# Fitting a minibinder to an HPt domain

The surface in question is a mostly helical face of an HPt domain-containing protein from Desulfovibrionaceae, with leucine and isoleucine on one side and histidine, serine, glycine and threonine alongside. An 85-residue minibinder covers it, chiefly with its second and third helices.

Target: MDYSENKINTVFIESALIDLVPILIETLSKELTDMEMLLRSGKFADLQELNHSSRGAALTYGFDGYAEILIDVKKAVTNGDIEIAKSLLGQLQNMLGTVEFRSAE

Starting binder: SEEEEEELDEEIKEVFREIAKELKEILEKGLISKQEAFKILHSLSFKFYGYIDEDIPEEEKLAYYKDQLKEAKEELKELKEEEEN

This is the structural model for those sequences.
Amino acid sequence: MDYSENKINTVFIESALIDLVPILIETLSKELTDMEMLLRSGKFADLQELNHSSRGAALTYGFDGYAEILIDVKKAVTNGDIEIAKSLLGQLQNMLGTVEFRSAE
Amino acid sequence: SEEEEEELDEEIKEVFREIAKELKEILEKGLISKQEAFKILHSLSFKFYGYIDEDIPEEEKLAYYKDQLKEAKEELKELKEEEEN
Repeated sequence: MDYSENKINTVFIESALIDLVPILIETLSKELTDMEMLLRSGKFADLQELNHSSRGAALTYGFDGYAEILIDVKKAVTNGDIEIAKSLLGQLQNMLGTVEFRSAE
Repeated sequence: SEEEEEELDEEIKEVFREIAKELKEILEKGLISKQEAFKILHSLSFKFYGYIDEDIPEEEKLAYYKDQLKEAKEELKELKEEEEN
């Protein structure tokens, strides 16, 4: 029974922001899908701009783990390491599917 | 100085927290949608968070933070004016 590893992504944020979390998740998910398409299409400049957009949103909500992996995506794309970039985008997809936000009060 | 930069960074964070509170009040009054509130906050975070410390030369950071604080205060003022209408 795998009950411990998928429950670890809890993020505590200001109560003022908690009502916006569903929109954050929807936005990050769409931007992630777009980044995957841009990577396949070789449109790296557009990918990096979208990466910056997602990182700003993640940091505002305290989603620091997501933001940190986005830095690694930026580095991988800059270095031409496309398979690493694909793997990192997969990690982001997993994080979005497992994250839980709670009000810090 | 480093102390001055830290004080400005803290002031920017406090203004950003006040912006979030104003957006919550505007939402509760039905004056904007959740989508609009998110877009406002996201646009501001794009300006004020991200790679700033990594990309800005040390000697330019103080001026940059002062400009950011000014812009953040202007946004907060505009939000308060919208709330009054």

Every structure and binding outcome here is predicted, not measured. Mutations are always in the binder, and each candidate is built on the running best, initially the starting design.

## The leucine patch and its rim

Problem: Is the A20D+L41H variant predicted to bind worse than the running best?

Solution: Yes, worse. Binder Ala20 rested against target Leu17, and binder Leu41 against target Thr60. The candidate has no reliable placement, perhaps because polar groups suit this largely nonpolar patch poorly.

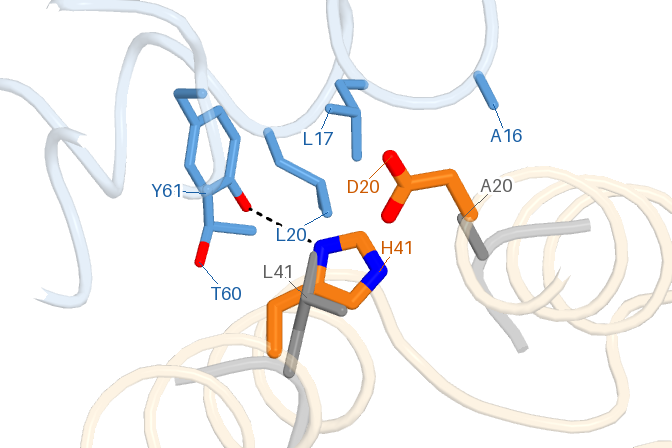
L41H and A20D near target Leu17, Thr60 and Tyr61, with old side chains gray, new ones orange and target residues blue. Throughout, dashed lines are the polar contacts of just the one model drawn; the text follows the consensus of the predictions, so the two can differ.

Problem: True or false: F16L+K34Y+Q35R would cost the binder some predicted binding.

Solution: False; predicted binding is retained, and the running best stands. Binder Arg35 trades packing on target Ile23 for a salt bridge to target Glu26, while binder Tyr34 only grazes target Leu20, where lysine packed. Gains and losses may cancel.

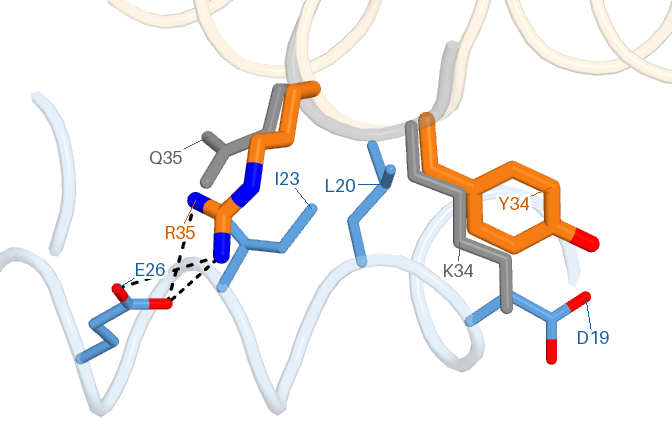
K34Y and Q35R beside target Asp19, Leu20, Ile23 and Glu26.

## Around target His52

Problem: What is the expected affinity change for F46Y?

Solution: An increase, making this the running best. Binder Tyr46 keeps phenylalanine's packing on target His52 and Ser53, and adds hydrogen bonds to target Glu49 and, through backbone, His52. The added hydroxyl plausibly suits this polar neighborhood.

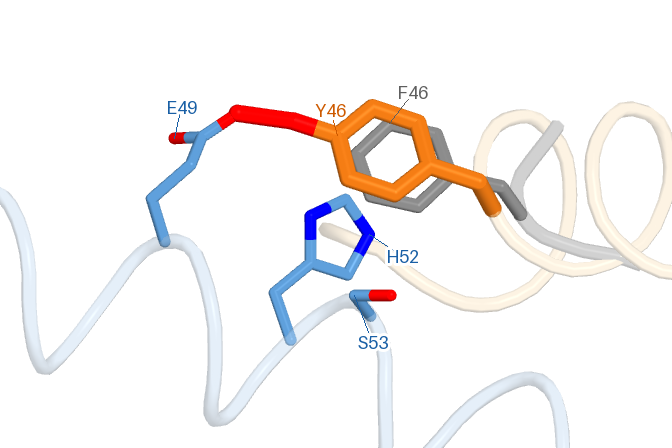
F46Y with target Glu49, His52 and Ser53.

## The edge and the center

Problem: Could you tell me whether R17I+K24Q loses or gains predicted affinity?

Solution: Neither, so it is set aside. Binder positions 17 and 24 still pack on target Glu14 and Ala16 respectively, suggesting that these contacts need no positive charge.

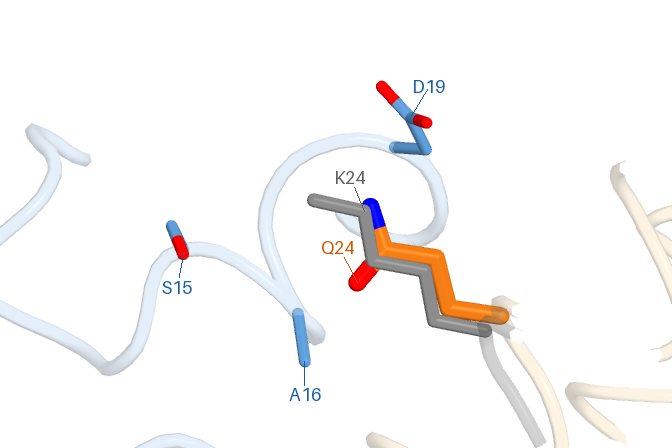
K24Q near target Ser15, Ala16 and Asp19.

Problem: Is R17D+F38R+H42F expected to bind worse than the running best?

Solution: Yes, far worse. Binder Phe38 covered target Ile23, Leu24, Thr27 and Tyr61, and binder His42 hydrogen-bonded to target Ser53. No dependable pose remains. Burying arginine, losing that bond or placing aspartate near target Glu14 could each be responsible.

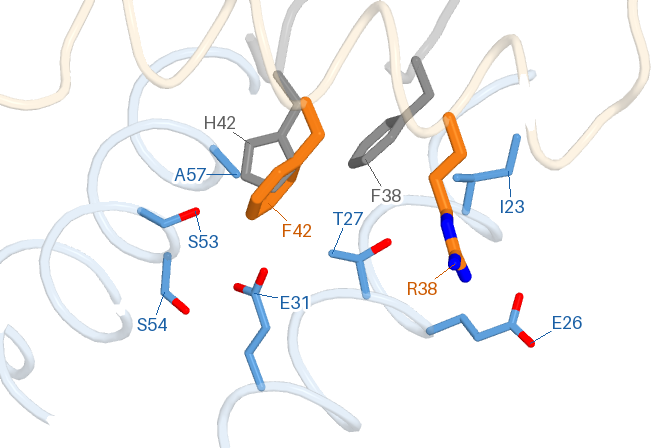
H42F and F38R near target Ile23, Thr27, Glu31 and Ser53.

Problem: True or false: K21S+L41R+Y51Q would weaken modelled binding.

Solution: True, and by a lot. The binder no longer docks convincingly. Binder Leu41 lay lightly against target Leu17 and Tyr61, likely an awkward spot for a charge, though removing binder Tyr51 from target His52, or binder Lys21 from the edge, may also matter.

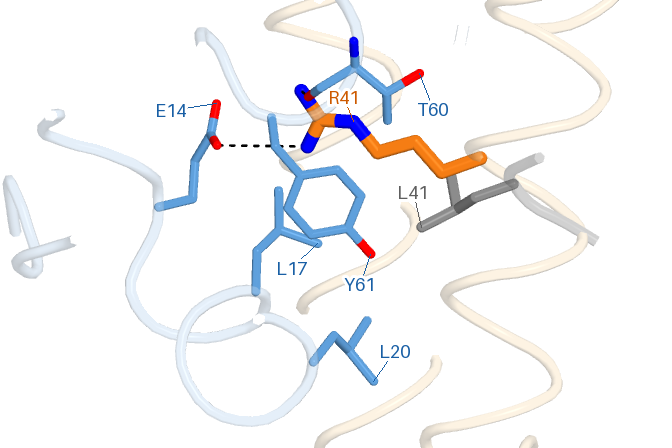
L41R among target Leu17, Leu20, Thr60 and Tyr61.

## From target Arg55 to Tyr61

Problem: What affinity change is expected for G50T+K77Q+K80R?

Solution: An increase, and all three mutations carry forward. Binder Thr50 merely brushes target His52 and Arg55, where glycine made a backbone hydrogen bond to His52, and binder Tyr51 stops packing there. The other two positions make no lasting target contact, so the contacts leave this gain unexplained.

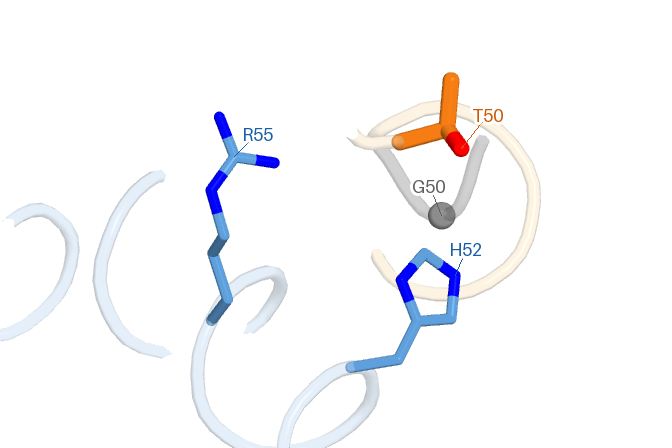
G50T beside target His52 and Arg55.

Problem: Does K13Q+L41P lose or gain predicted affinity?

Solution: It loses heavily, and its pose becomes uncertain. Binder Lys13 had no stable target contact, whereas binder Leu41 packed on target Thr60 and Tyr61. Proline is the likelier culprit, since it can disrupt the main binding helix.

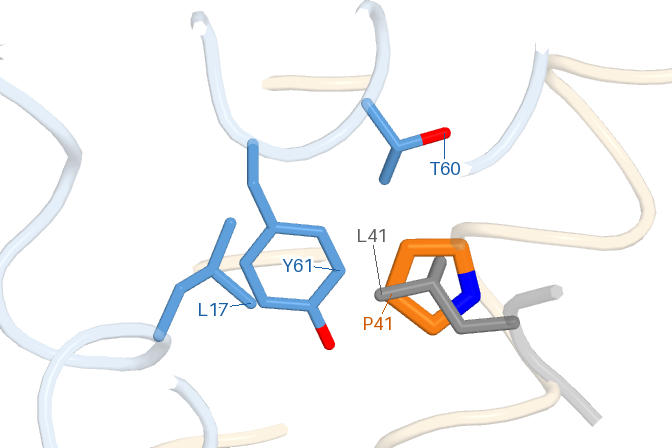
L41P near target Leu17, Thr60 and Tyr61.

## The binder's second and first helices

Problem: Is F16L+K24Q predicted to bind worse than the running best?

Solution: No, better, and it takes over. Binder Leu16 packs on target Thr60, which phenylalanine only skimmed, and binder Gln24 stays on target Ala16. Binder His42 gains a hydrogen bond to target Glu31, and binder Asp53 a salt bridge to target Arg55, while binder Ser45 loses a hydrogen bond to the backbone of target Gly56. Both mutations appeared in earlier ties, so the benefit may depend on context.

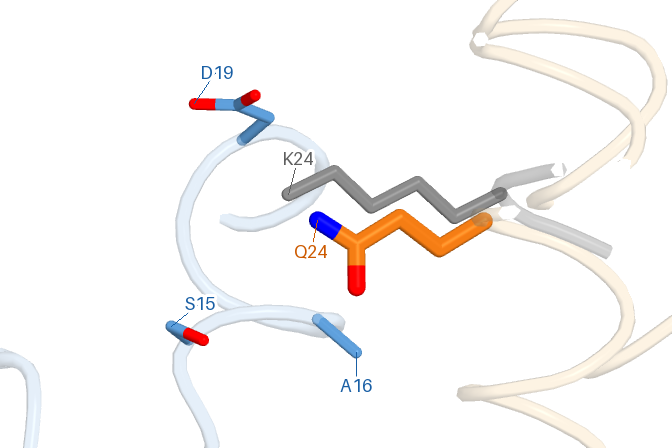
K24Q alongside target Ser15, Ala16 and Asp19.

Problem: True or false: R17I+E18S would cost some computed binding.

Solution: False; it is predicted to gain, and becomes the running best. Binder Ile17 packs on target Glu14, which arginine was only grazing, while binder Ser18 makes no consistent contact. Closer packing may help, but R17I was also part of a tie, and binder Lys13 and Leu41 lose contacts here.

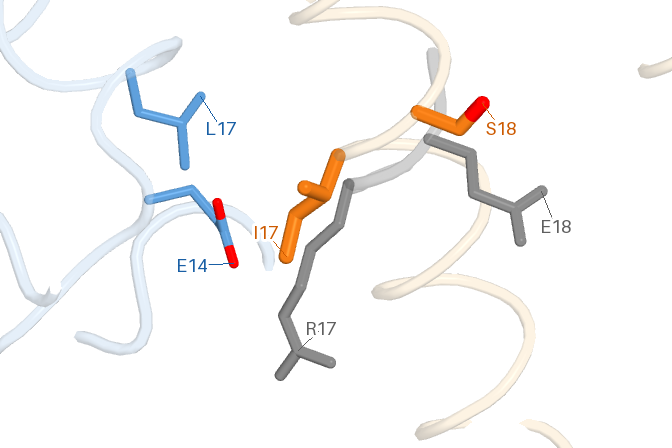
R17I and E18S near target Glu14 and Leu17.

Problem: What is the expected affinity change for E6I+L31I?

Solution: An increase, so both mutations stay. Neither position holds a target contact before or after, and binder Gln24 leaves target Ala16. The contacts offer no explanation.

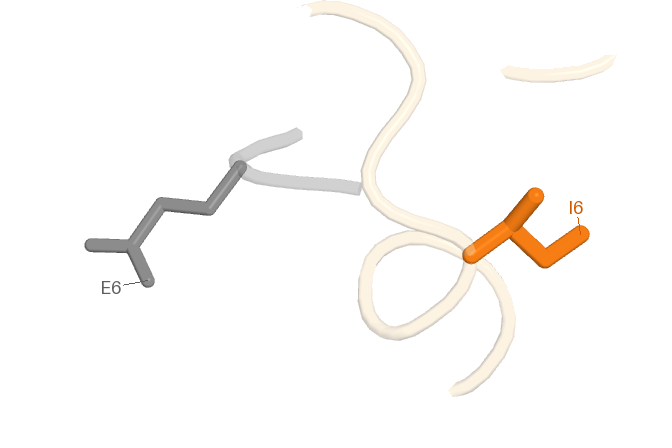
E6I, with the old binder laid onto the new pose and no target residue close enough to draw.

## Along the binder's third helix

Problem: Could you say whether L8A+S45A loses or gains modelled affinity?

Solution: It loses. Binder Ala45 packs on target Gly56 as serine did, and binder position 8 stays off the target. The salt bridge to target Lys74 shifts from binder Glu54 to Asp53. Losing serine's hydroxyl or leucine's bulk might matter, but the cause is unclear.

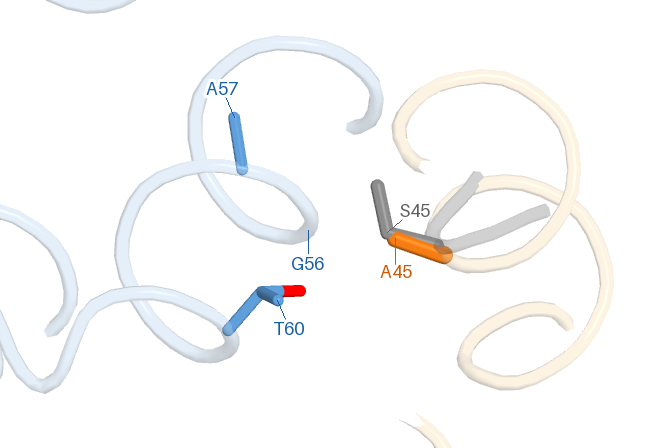
S45A against target Gly56, Ala57 and Thr60.

Problem: Is F38L+H42F predicted to bind worse than the running best?

Solution: Yes, far worse, with no trustworthy pose. Binder Phe38 spanned target Leu20, Ile23, Leu24, Thr27 and Tyr61, which leucine may be too small to cover. Phenylalanine also cannot replace binder His42's hydrogen bonds to target Glu31 and Ser53. Both heavy losses at these positions include H42F, so Phe38's own importance is not isolated.

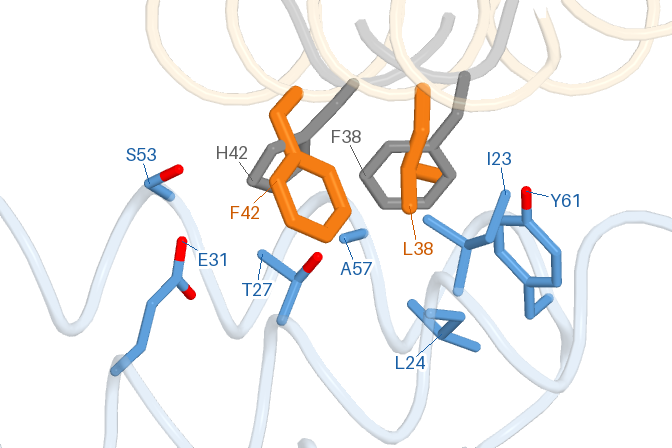
F38L and H42F near target Ile23, Leu24, Glu31, Ser53 and Tyr61.

Problem: True or false: L8A+K34H would reduce predicted binding.

Solution: True, sharply. Binder His34 packs on target Asp19 and Leu20, which lysine only brushed, but binder Lys21 leaves target Ala16 and binder Glu54 loses target Lys74. Binder Ala8 makes no steady target contact. These shifts hardly explain so large a drop.

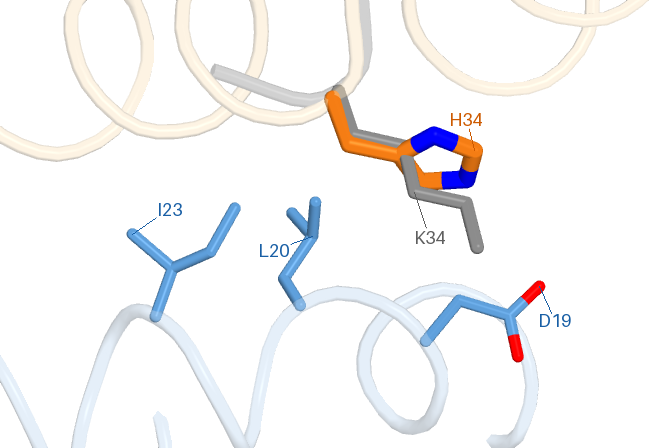
K34H beside target Asp19, Leu20 and Ile23.

Problem: What affinity change is expected for S45A+Y51K?

Solution: A decrease. Binder Ala45 stays on target Gly56, and binder Lys51 reaches target His52, which tyrosine had left. New salt bridges form elsewhere, but binder Leu16 loses target Thr60 and binder Phe38 loses target Leu20. That packing may be worth more than the charge pairs.

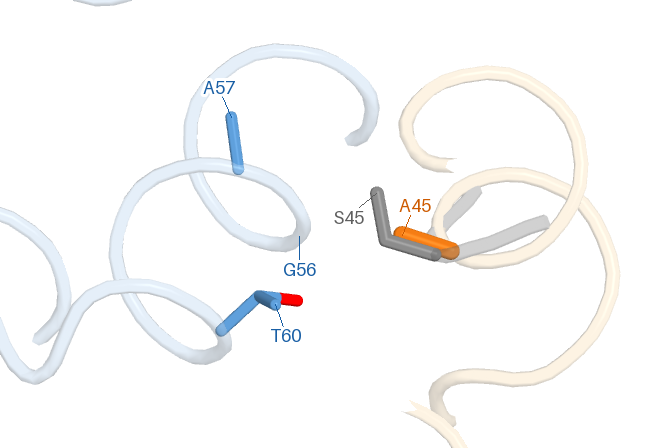
S45A near target Gly56, Ala57 and Thr60.

Problem: Does V15I+K34H+A72M lose or gain predicted affinity?

Solution: It loses. Binder His34 again packs on target Asp19 and Leu20, while the other two positions stay off the target. Despite added contacts elsewhere, binder Glu54 again loses target Lys74, a possible contributor.

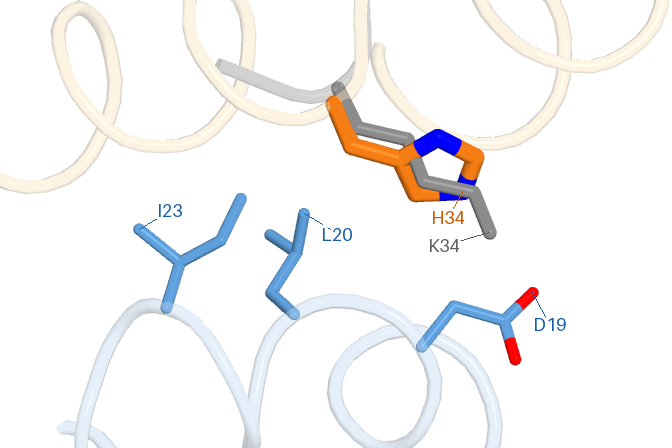
K34H with target Asp19, Leu20 and Ile23.

## What this surface asks of a binder

The best design overall carries E6I+F16L+R17I+E18S+K24Q+L31I+F46Y+G50T+K77Q+K80R. It is predicted to bind far better than the start, with a confidently modelled interface.

Final binder: SEEEEIELDEEIKEVLISIAKELQEILEKGIISKQEAFKILHSLSYKFYTYIDEDIPEEEKLAYYKDQLKEAKEELQELREEEEN

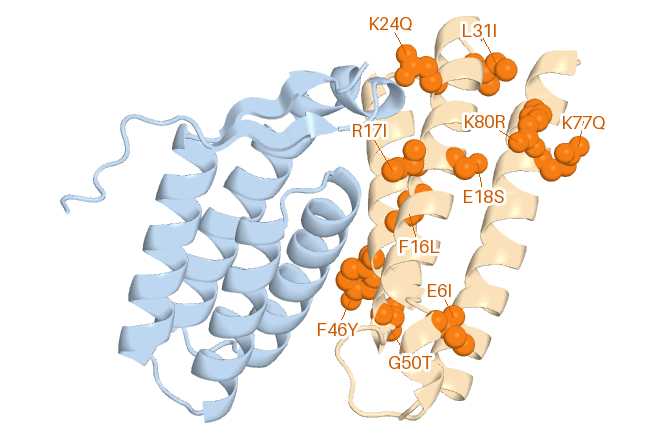
The final complex, with the target pale blue, the binder pale orange and side chains that differ from the start as orange spheres.

The predictions favor a nonpolar center: binder Phe38 across the target's Leu20, Ile23 and Leu24 patch, binder Leu41 on target Tyr61, and small binder Ala20 on target Leu17. Nearby, they favor aliphatic side chains at binder positions 16 and 17, against target Thr60 and Glu14.

The polar side appears to want hydrogen-bonding rings: binder His42 for target Glu31 and Ser53, and binder Tyr46 by target His52, the only gain traced to a single mutation. Binder Ser45 and Tyr49 cover target Gly56, while acidic binder Asp53 and Glu54 pair with target Arg55 and Lys74.

The predictions disfavor charge or proline in the center, and candidates carrying H42F, S45A, K34H or L8A. All of these were tried alongside other mutations, so their individual costs remain inferences.